# Nanobody substitutions at an Archease interface

Target, bacterial Archease: MLKHNAGFKELEHTADVALEVWGPTMESLLEQAAKGMYSITQTELQEQKRTQMEIHLEALDLEGLLVDFLNELLYLGESQRLAFDEYKITVNDKNLSAIITGAPVKRQVKEIKAVTYHNLNIHKTENGLLVRIVFDV

Starting nanobody (VHH): QVQLVESGGGLVQPGGSLRLSCAASGFTFSDSSMNWYRQVPGQGLEWVTSILRDGTPLYADSVKGRFTVSRDNPKSTVSLQMNSLKPEDTGVYYCMAREVGKRGGYHWGQGTQVTVSS

Folding the sequences together gives this model.
């Protein structure tokens, strides 16, 4: 596994599902967190009806920004039945602007109710940013 | 009970103006970023504008120079002045609040219809 690239992996957890996410920048970390979340739910998109949206968020800290970004994606899935696979993200201090692209959900195997703050800490390692995320399923 | 109530929509000719308002209650308005989205039936939501807690406005490219968002924290309202309206501005306009730093703090209004037609 190349630690200086961006990525994610799913972690085993006794009660909830968890994800480890890494990347050289906050933007790459957010993108991989979203992709990891959709990997957990095994979300498949329709091949047509591509939809683009903008998201603009502010938060008190970077952990809050991460949680709010992922919960926004979950909300759009719940309310609009959309999911996303392309991300253009800019983070400035504790503000996020994103253009996200996706399509209506074709199939989803598992549901995530929320992103939690359980032991949430974005920290710098030798190879970039790292975070572990616990989901409420 | 959180409540966001949009008003001020209607039918207007191209080039006309409308002013939308969103009245908020049941949450701390001053700790929230406020947003306007619009939707044409059968299409997805389109972000229109946001206004941050400190009053900083953000606009979609398609509305810059024509729309002005403002907030009145003492009255817990956000307003959207829409000038030089075009047929492509037609849609249901939704107010949305995000309470900054609060878990699960997103709230949506019911929407108000804006129709721009000759």

The site on Archease centres on a strand carrying E54, H56, L57 and E58, the following loop at A59 and L60, and a helix presenting E72 and Y75. It mixes acidic side chains with nonpolar and aromatic surfaces. Numbering is sequential along each chain, with no antibody scheme applied.

In the starting design, binder S33 (CDR1), L52 and R53 (CDR2) gather around target E58, while binder W47 and L58 rest against target H56. In CDR3, R98 reaches target L57 and E72, V100 covers the target loop, and R103 meets target Y117. Framework residues L45 and W108 contact target Q80 and Y75, respectively.

All structures and outcomes here are computed: each verdict comes from a model's assessment of a predicted interface, with no laboratory measurement behind it.

## Round 1: L52I and Y106R

L52I in CDR2 and Y106R in CDR3 together improve predicted binding, and the pair is carried forward. Isoleucine lies against target E58, as leucine did. Y106 only grazed target D68, N71 and E72, whereas R106 forms a salt bridge with E72 and rests on target Y75. Binder S33 also gains a hydrogen bond to target E58. The new charge pair is a plausible cause, but this round does not separate the two substitutions.

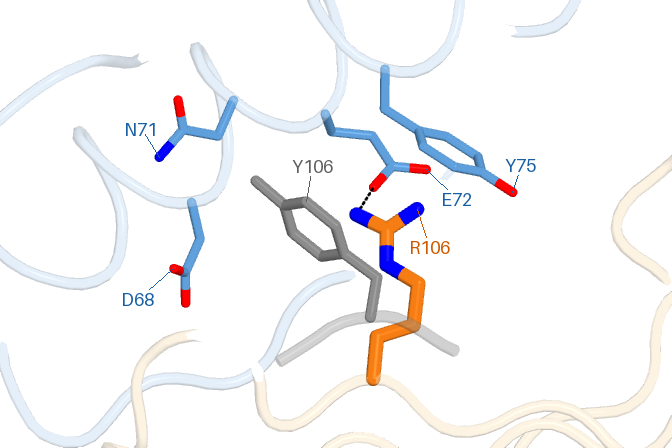
Y106R, with the old side chain in gray, the new one in orange, and target D68, N71, E72 and Y75 in blue. These views use one predicted model apiece and draw its polar contacts as dashes; a bond that most other predictions lack is treated as absent in the text.

## Round 2: R53K

R53K in CDR2 has a strongly negative predicted effect. Arginine holds target E58 through a salt bridge, a backbone hydrogen bond and packing; with lysine, the nanobody cannot be placed reliably. Since the charge is retained, arginine's longer reach or its flat guanidinium group probably matters.

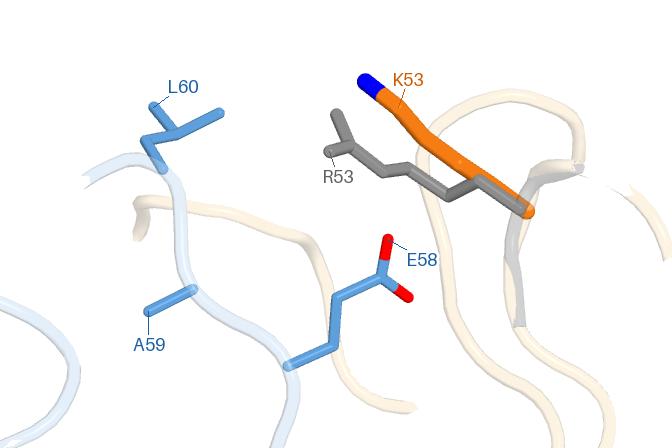
R53K laid onto the earlier pose, beside target E58, A59 and L60.

## Round 3: S50T

Predicted binding is improved by S50T in CDR2, which joins the running best. Serine hardly reaches target H56, while threonine packs against it. The added methyl group seems to fill a small gap while the hydroxyl is preserved.

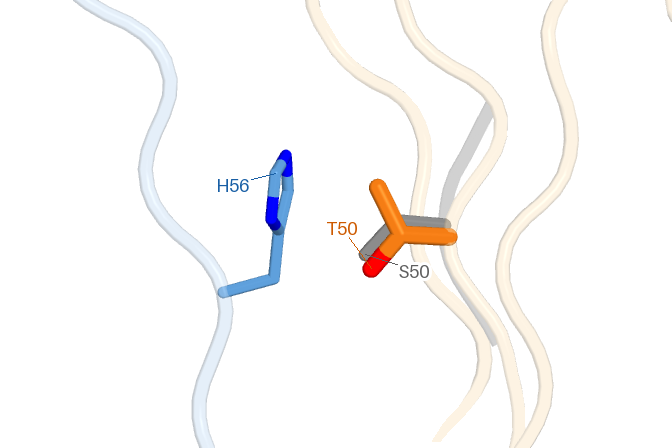
S50T next to target H56.

## Round 4: S33G and R106Y

Combining S33G with the reversion R106Y greatly reduces predicted binding. The substitutions remove the hydroxyl of S33, a hydrogen-bond partner of target E58, and the arginine that engages target E72 and Y75. No dependable complex emerges, and either loss could be responsible.

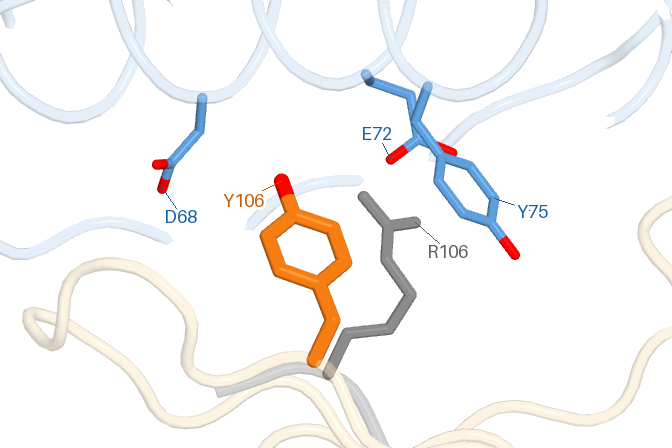
R106Y with target D68, E72 and Y75.

## Round 5: R106S

With R106S alone, predicted binding drops sharply. Serine is neutral and probably too short to replace either the salt bridge to target E72 or the packing on target Y75. The variant's placement is uncertain, so this reading rests on the contacts arginine makes.

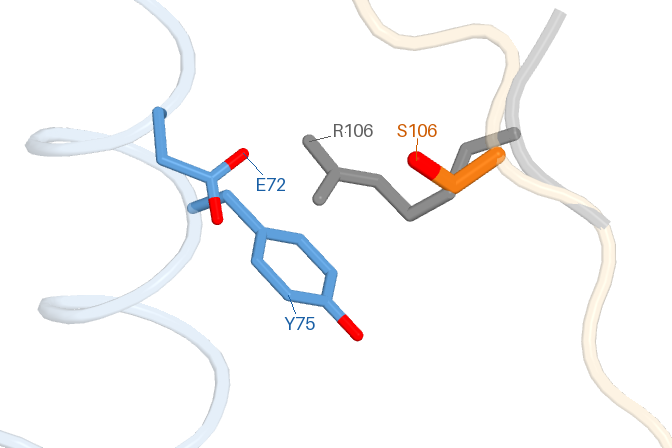
R106S overlaid on the earlier pose, near target E72 and Y75.

## Round 6: R98G

The predicted effect of R98G in CDR3 is large and negative. R98 lies against target L57 and pairs with target E72, linking the strand and helix of the site. Glycine has no side chain for either job and may also loosen CDR3. The model finds no convincing arrangement for the variant.

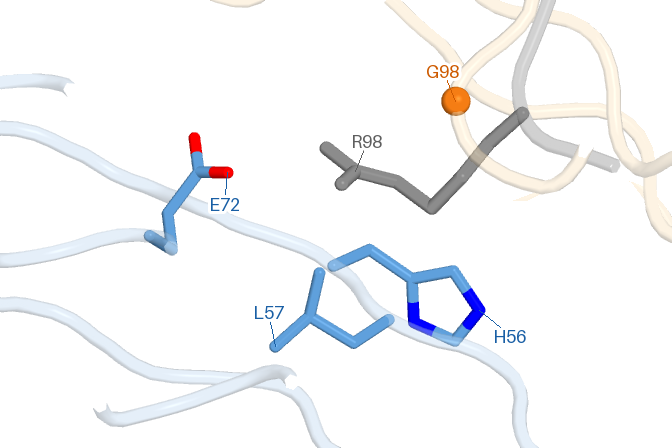
R98G on the earlier pose, with target H56, L57 and E72.

## Round 7: R53M

R53M reduces predicted binding, so arginine stays. Methionine preserves the backbone hydrogen bond and packing with target E58 but gives up the salt bridge, which likely explains the decline. Charged lysine fares worse than neutral methionine, suggesting that side-chain fit counts here alongside charge.

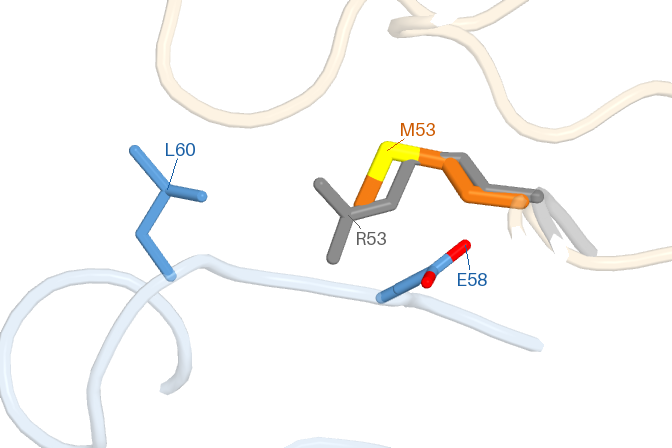
R53M beside target E58 and L60.

## Round 8: V100R

Predicted binding is much reduced by V100R in CDR3. Valine nestles against target E58, A59 and L60, while the arginine variant has no trustworthy binding geometry. Despite the nearby glutamate, a long charged side chain appears to suit this partly nonpolar patch poorly.

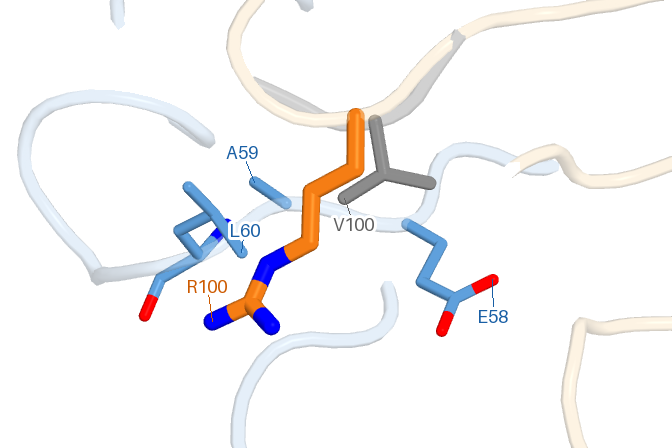
V100R superimposed on the earlier pose, with target E58, A59 and L60.

## Round 9: I52L and V100E

Pairing I52L with V100E has a strongly negative predicted effect. In the running best, I52 touches target H56 and E58, and V100 covers target E58 through L60; the variant cannot be positioned with confidence. Glutamate could be repelled by target E58, and leucine at 52 was compatible with the starting interface. That makes V100E the likelier cause, though it is not tested alone.

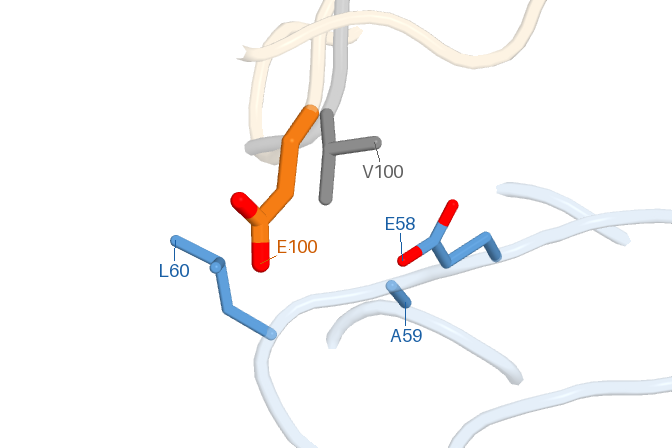
V100E laid onto the earlier pose, near target E58, A59 and L60.

## Round 10: R106N

R106N lowers predicted binding by a wide margin and leaves the complex poorly defined. Asparagine can form hydrogen bonds, but it lacks the charge and length that arginine brings to target E72 and Y75. As with serine, polarity alone seems insufficient.

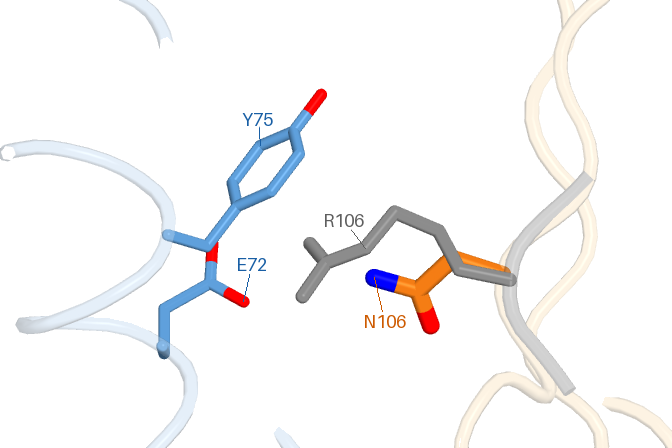
R106N on the earlier pose, beside target E72 and Y75.

## Round 11: R98I

With R98I, predicted binding is greatly reduced. Isoleucine might in principle pack against target L57, but it cannot replace the salt bridge to target E72, and no reliable placement results. Together with R98G, this suggests that the position needs reach and positive charge.

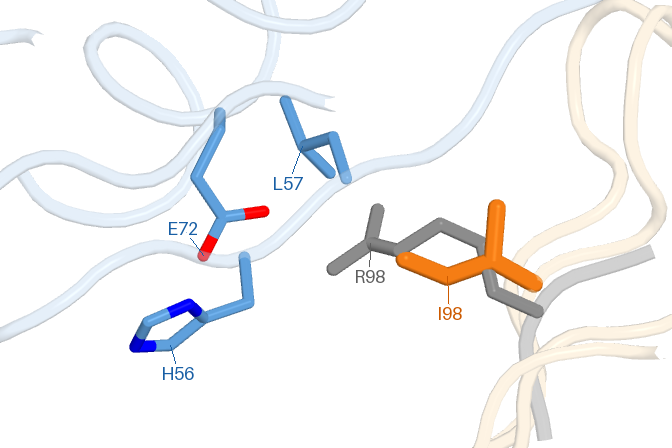
R98I with target H56, L57 and E72.

## Round 12: V100T

The predicted effect of V100T is negative, and valine is retained. Threonine keeps the contacts with target A59 and L60 but loses the one with target E58, and binder S33 loses its hydrogen bond to that glutamate. Because the two side chains are similar in shape, valine's nonpolar character appears to contribute.

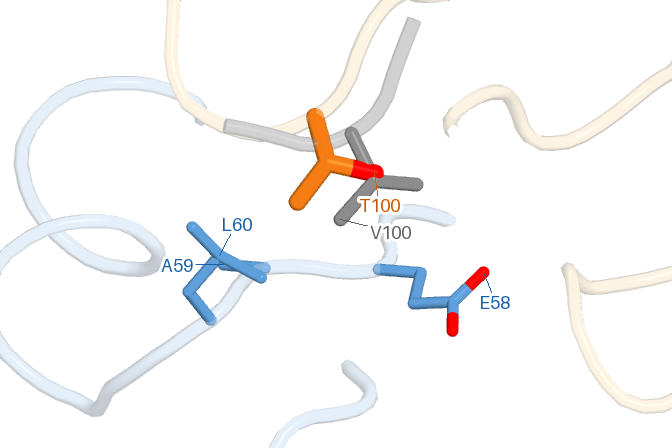
V100T against target E58, A59 and L60.

## Round 13: S33N

S33N in CDR1 sharply reduces predicted binding. Serine hydrogen-bonds to target E58, and although asparagine is also a donor, the variant settles into no clear binding mode. The larger amide may not fit among the binder side chains surrounding that glutamate.

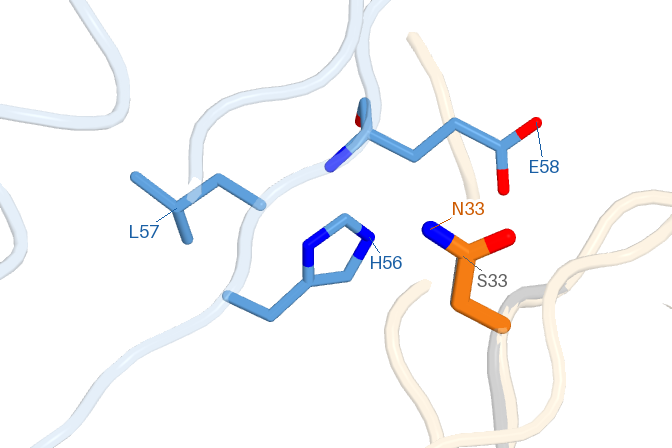
S33N overlaid on the earlier pose, with target H56, L57 and E58.

## Round 14: G101E

Predicted binding is essentially unchanged by G101E in CDR3, so the running best keeps glycine. Glutamate packs against target L60, which glycine only brushes. The extra contact brings no evident benefit, perhaps because a charged side chain is an indifferent partner for leucine.

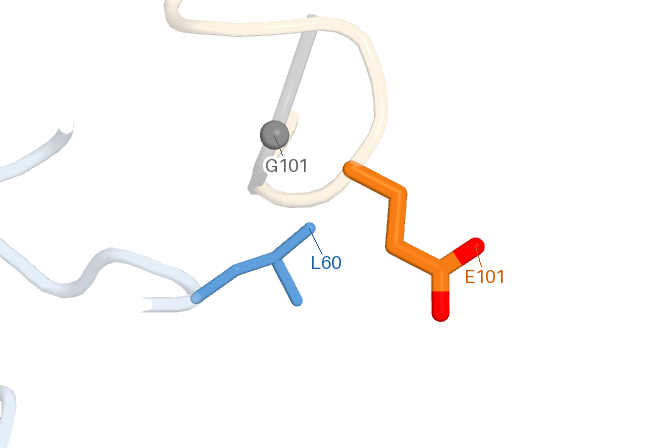
G101E next to target L60.

## Round 15: R103K

R103K in CDR3 has a positive predicted effect and is carried forward. By this stage R103 has no persistent contact with the target, and lysine makes none either. The contacts do not explain the gain.

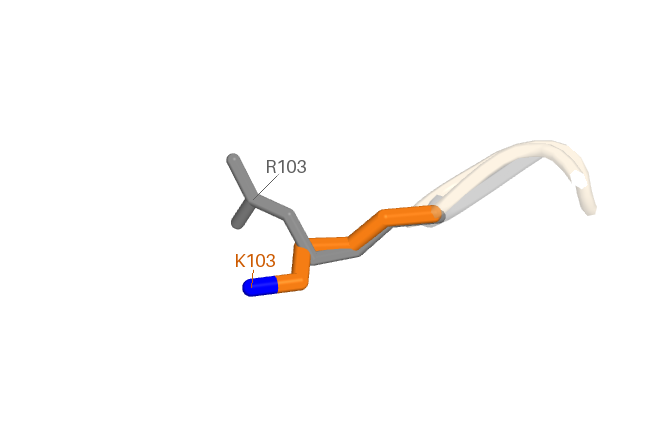
R103K, with no target residue close enough to draw.

## Round 16: S33H

Predicted binding falls steeply with S33H. In the current running best, serine only lightly touches target E58, yet histidine leaves the nanobody without a credible placement. Crowding by the ring seems a likelier reason than the loss of so slight a contact.

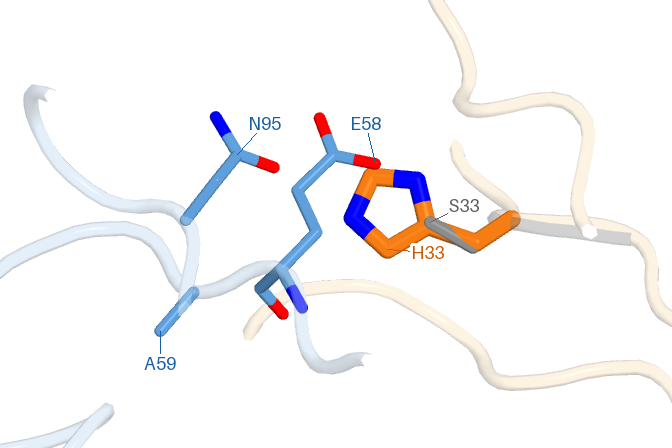
S33H superimposed on the earlier pose, near target E58, A59 and N95.

## Round 17: S33N

S33N, now in the design carrying K103, again has a strongly negative predicted effect. Serine's light contact with target E58 gives way to an unresolved interface. The same outcome in both backgrounds supports the idea that there is little spare room here.

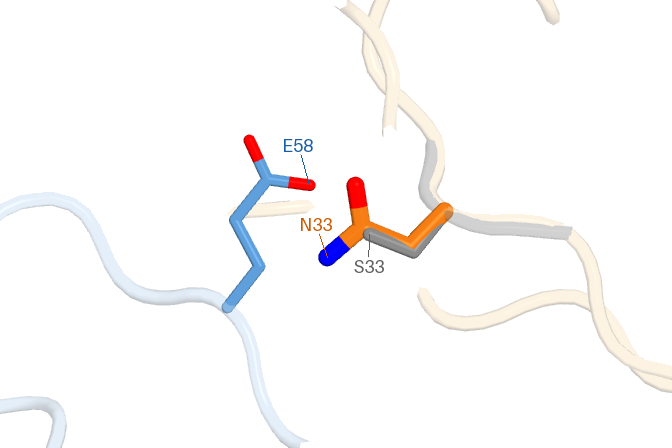
S33N on the earlier pose, beside target E58.

## Round 18: I52R

I52R in CDR2 improves predicted binding and is kept. Arginine maintains the packing against target E58 and extends to target N95. Its length probably supplies the added contact, and its charge may suit the acidic surroundings, although no salt bridge is modelled for it.

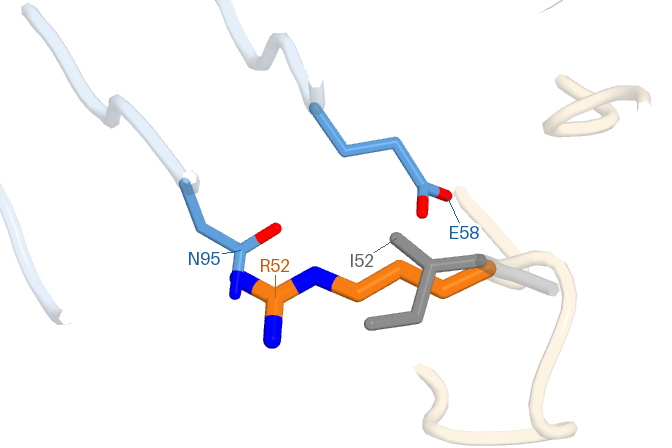
I52R with target E58 and N95.

## The final design

The overall best is the design from round 18: QVQLVESGGGLVQPGGSLRLSCAASGFTFSDSSMNWYRQVPGQGLEWVTTIRRDGTPLYADSVKGRFTVSRDNPKSTVSLQMNSLKPEDTGVYYCMAREVGKKGGRHWGQGTQVTVSS

Relative to the start, it carries S50T, L52R (by way of isoleucine), R103K and Y106R. Its predicted binding is greatly improved, and its interface is modelled with confidence.

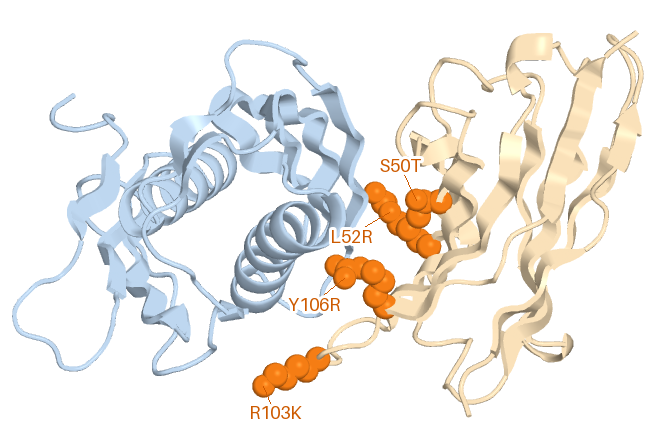
The whole final complex, with the target in pale blue, the binder in pale orange, and side chains that differ from the start as orange spheres.

## What this target wants from a binder

The predictions favor arginines around the target's glutamates. Binder R53 forms a salt bridge with target E58, and binder R52 packs against the same residue while reaching target N95. Binder R98 and R106 both pair with target E72 while lying against target L57 and Y75, respectively.

Between these anchors, compact side chains are favored: serine at binder position 33 beside target E58, threonine at 50 near target H56, and nonpolar valine at 100 against the target loop. Lysine is preferred to arginine at binder position 103, for no visible structural reason. Binder W47 and L58 pack along the target strand, and binder W108 hydrogen-bonds to target Y75, though alternatives to these are untested.

The predictions argue against shorter, neutral residues at binder positions 98 and 106, lysine or methionine at 53, larger side chains at 33, and polar or charged ones at 100. Positive charge appears to help only where the side chain carrying it also fits.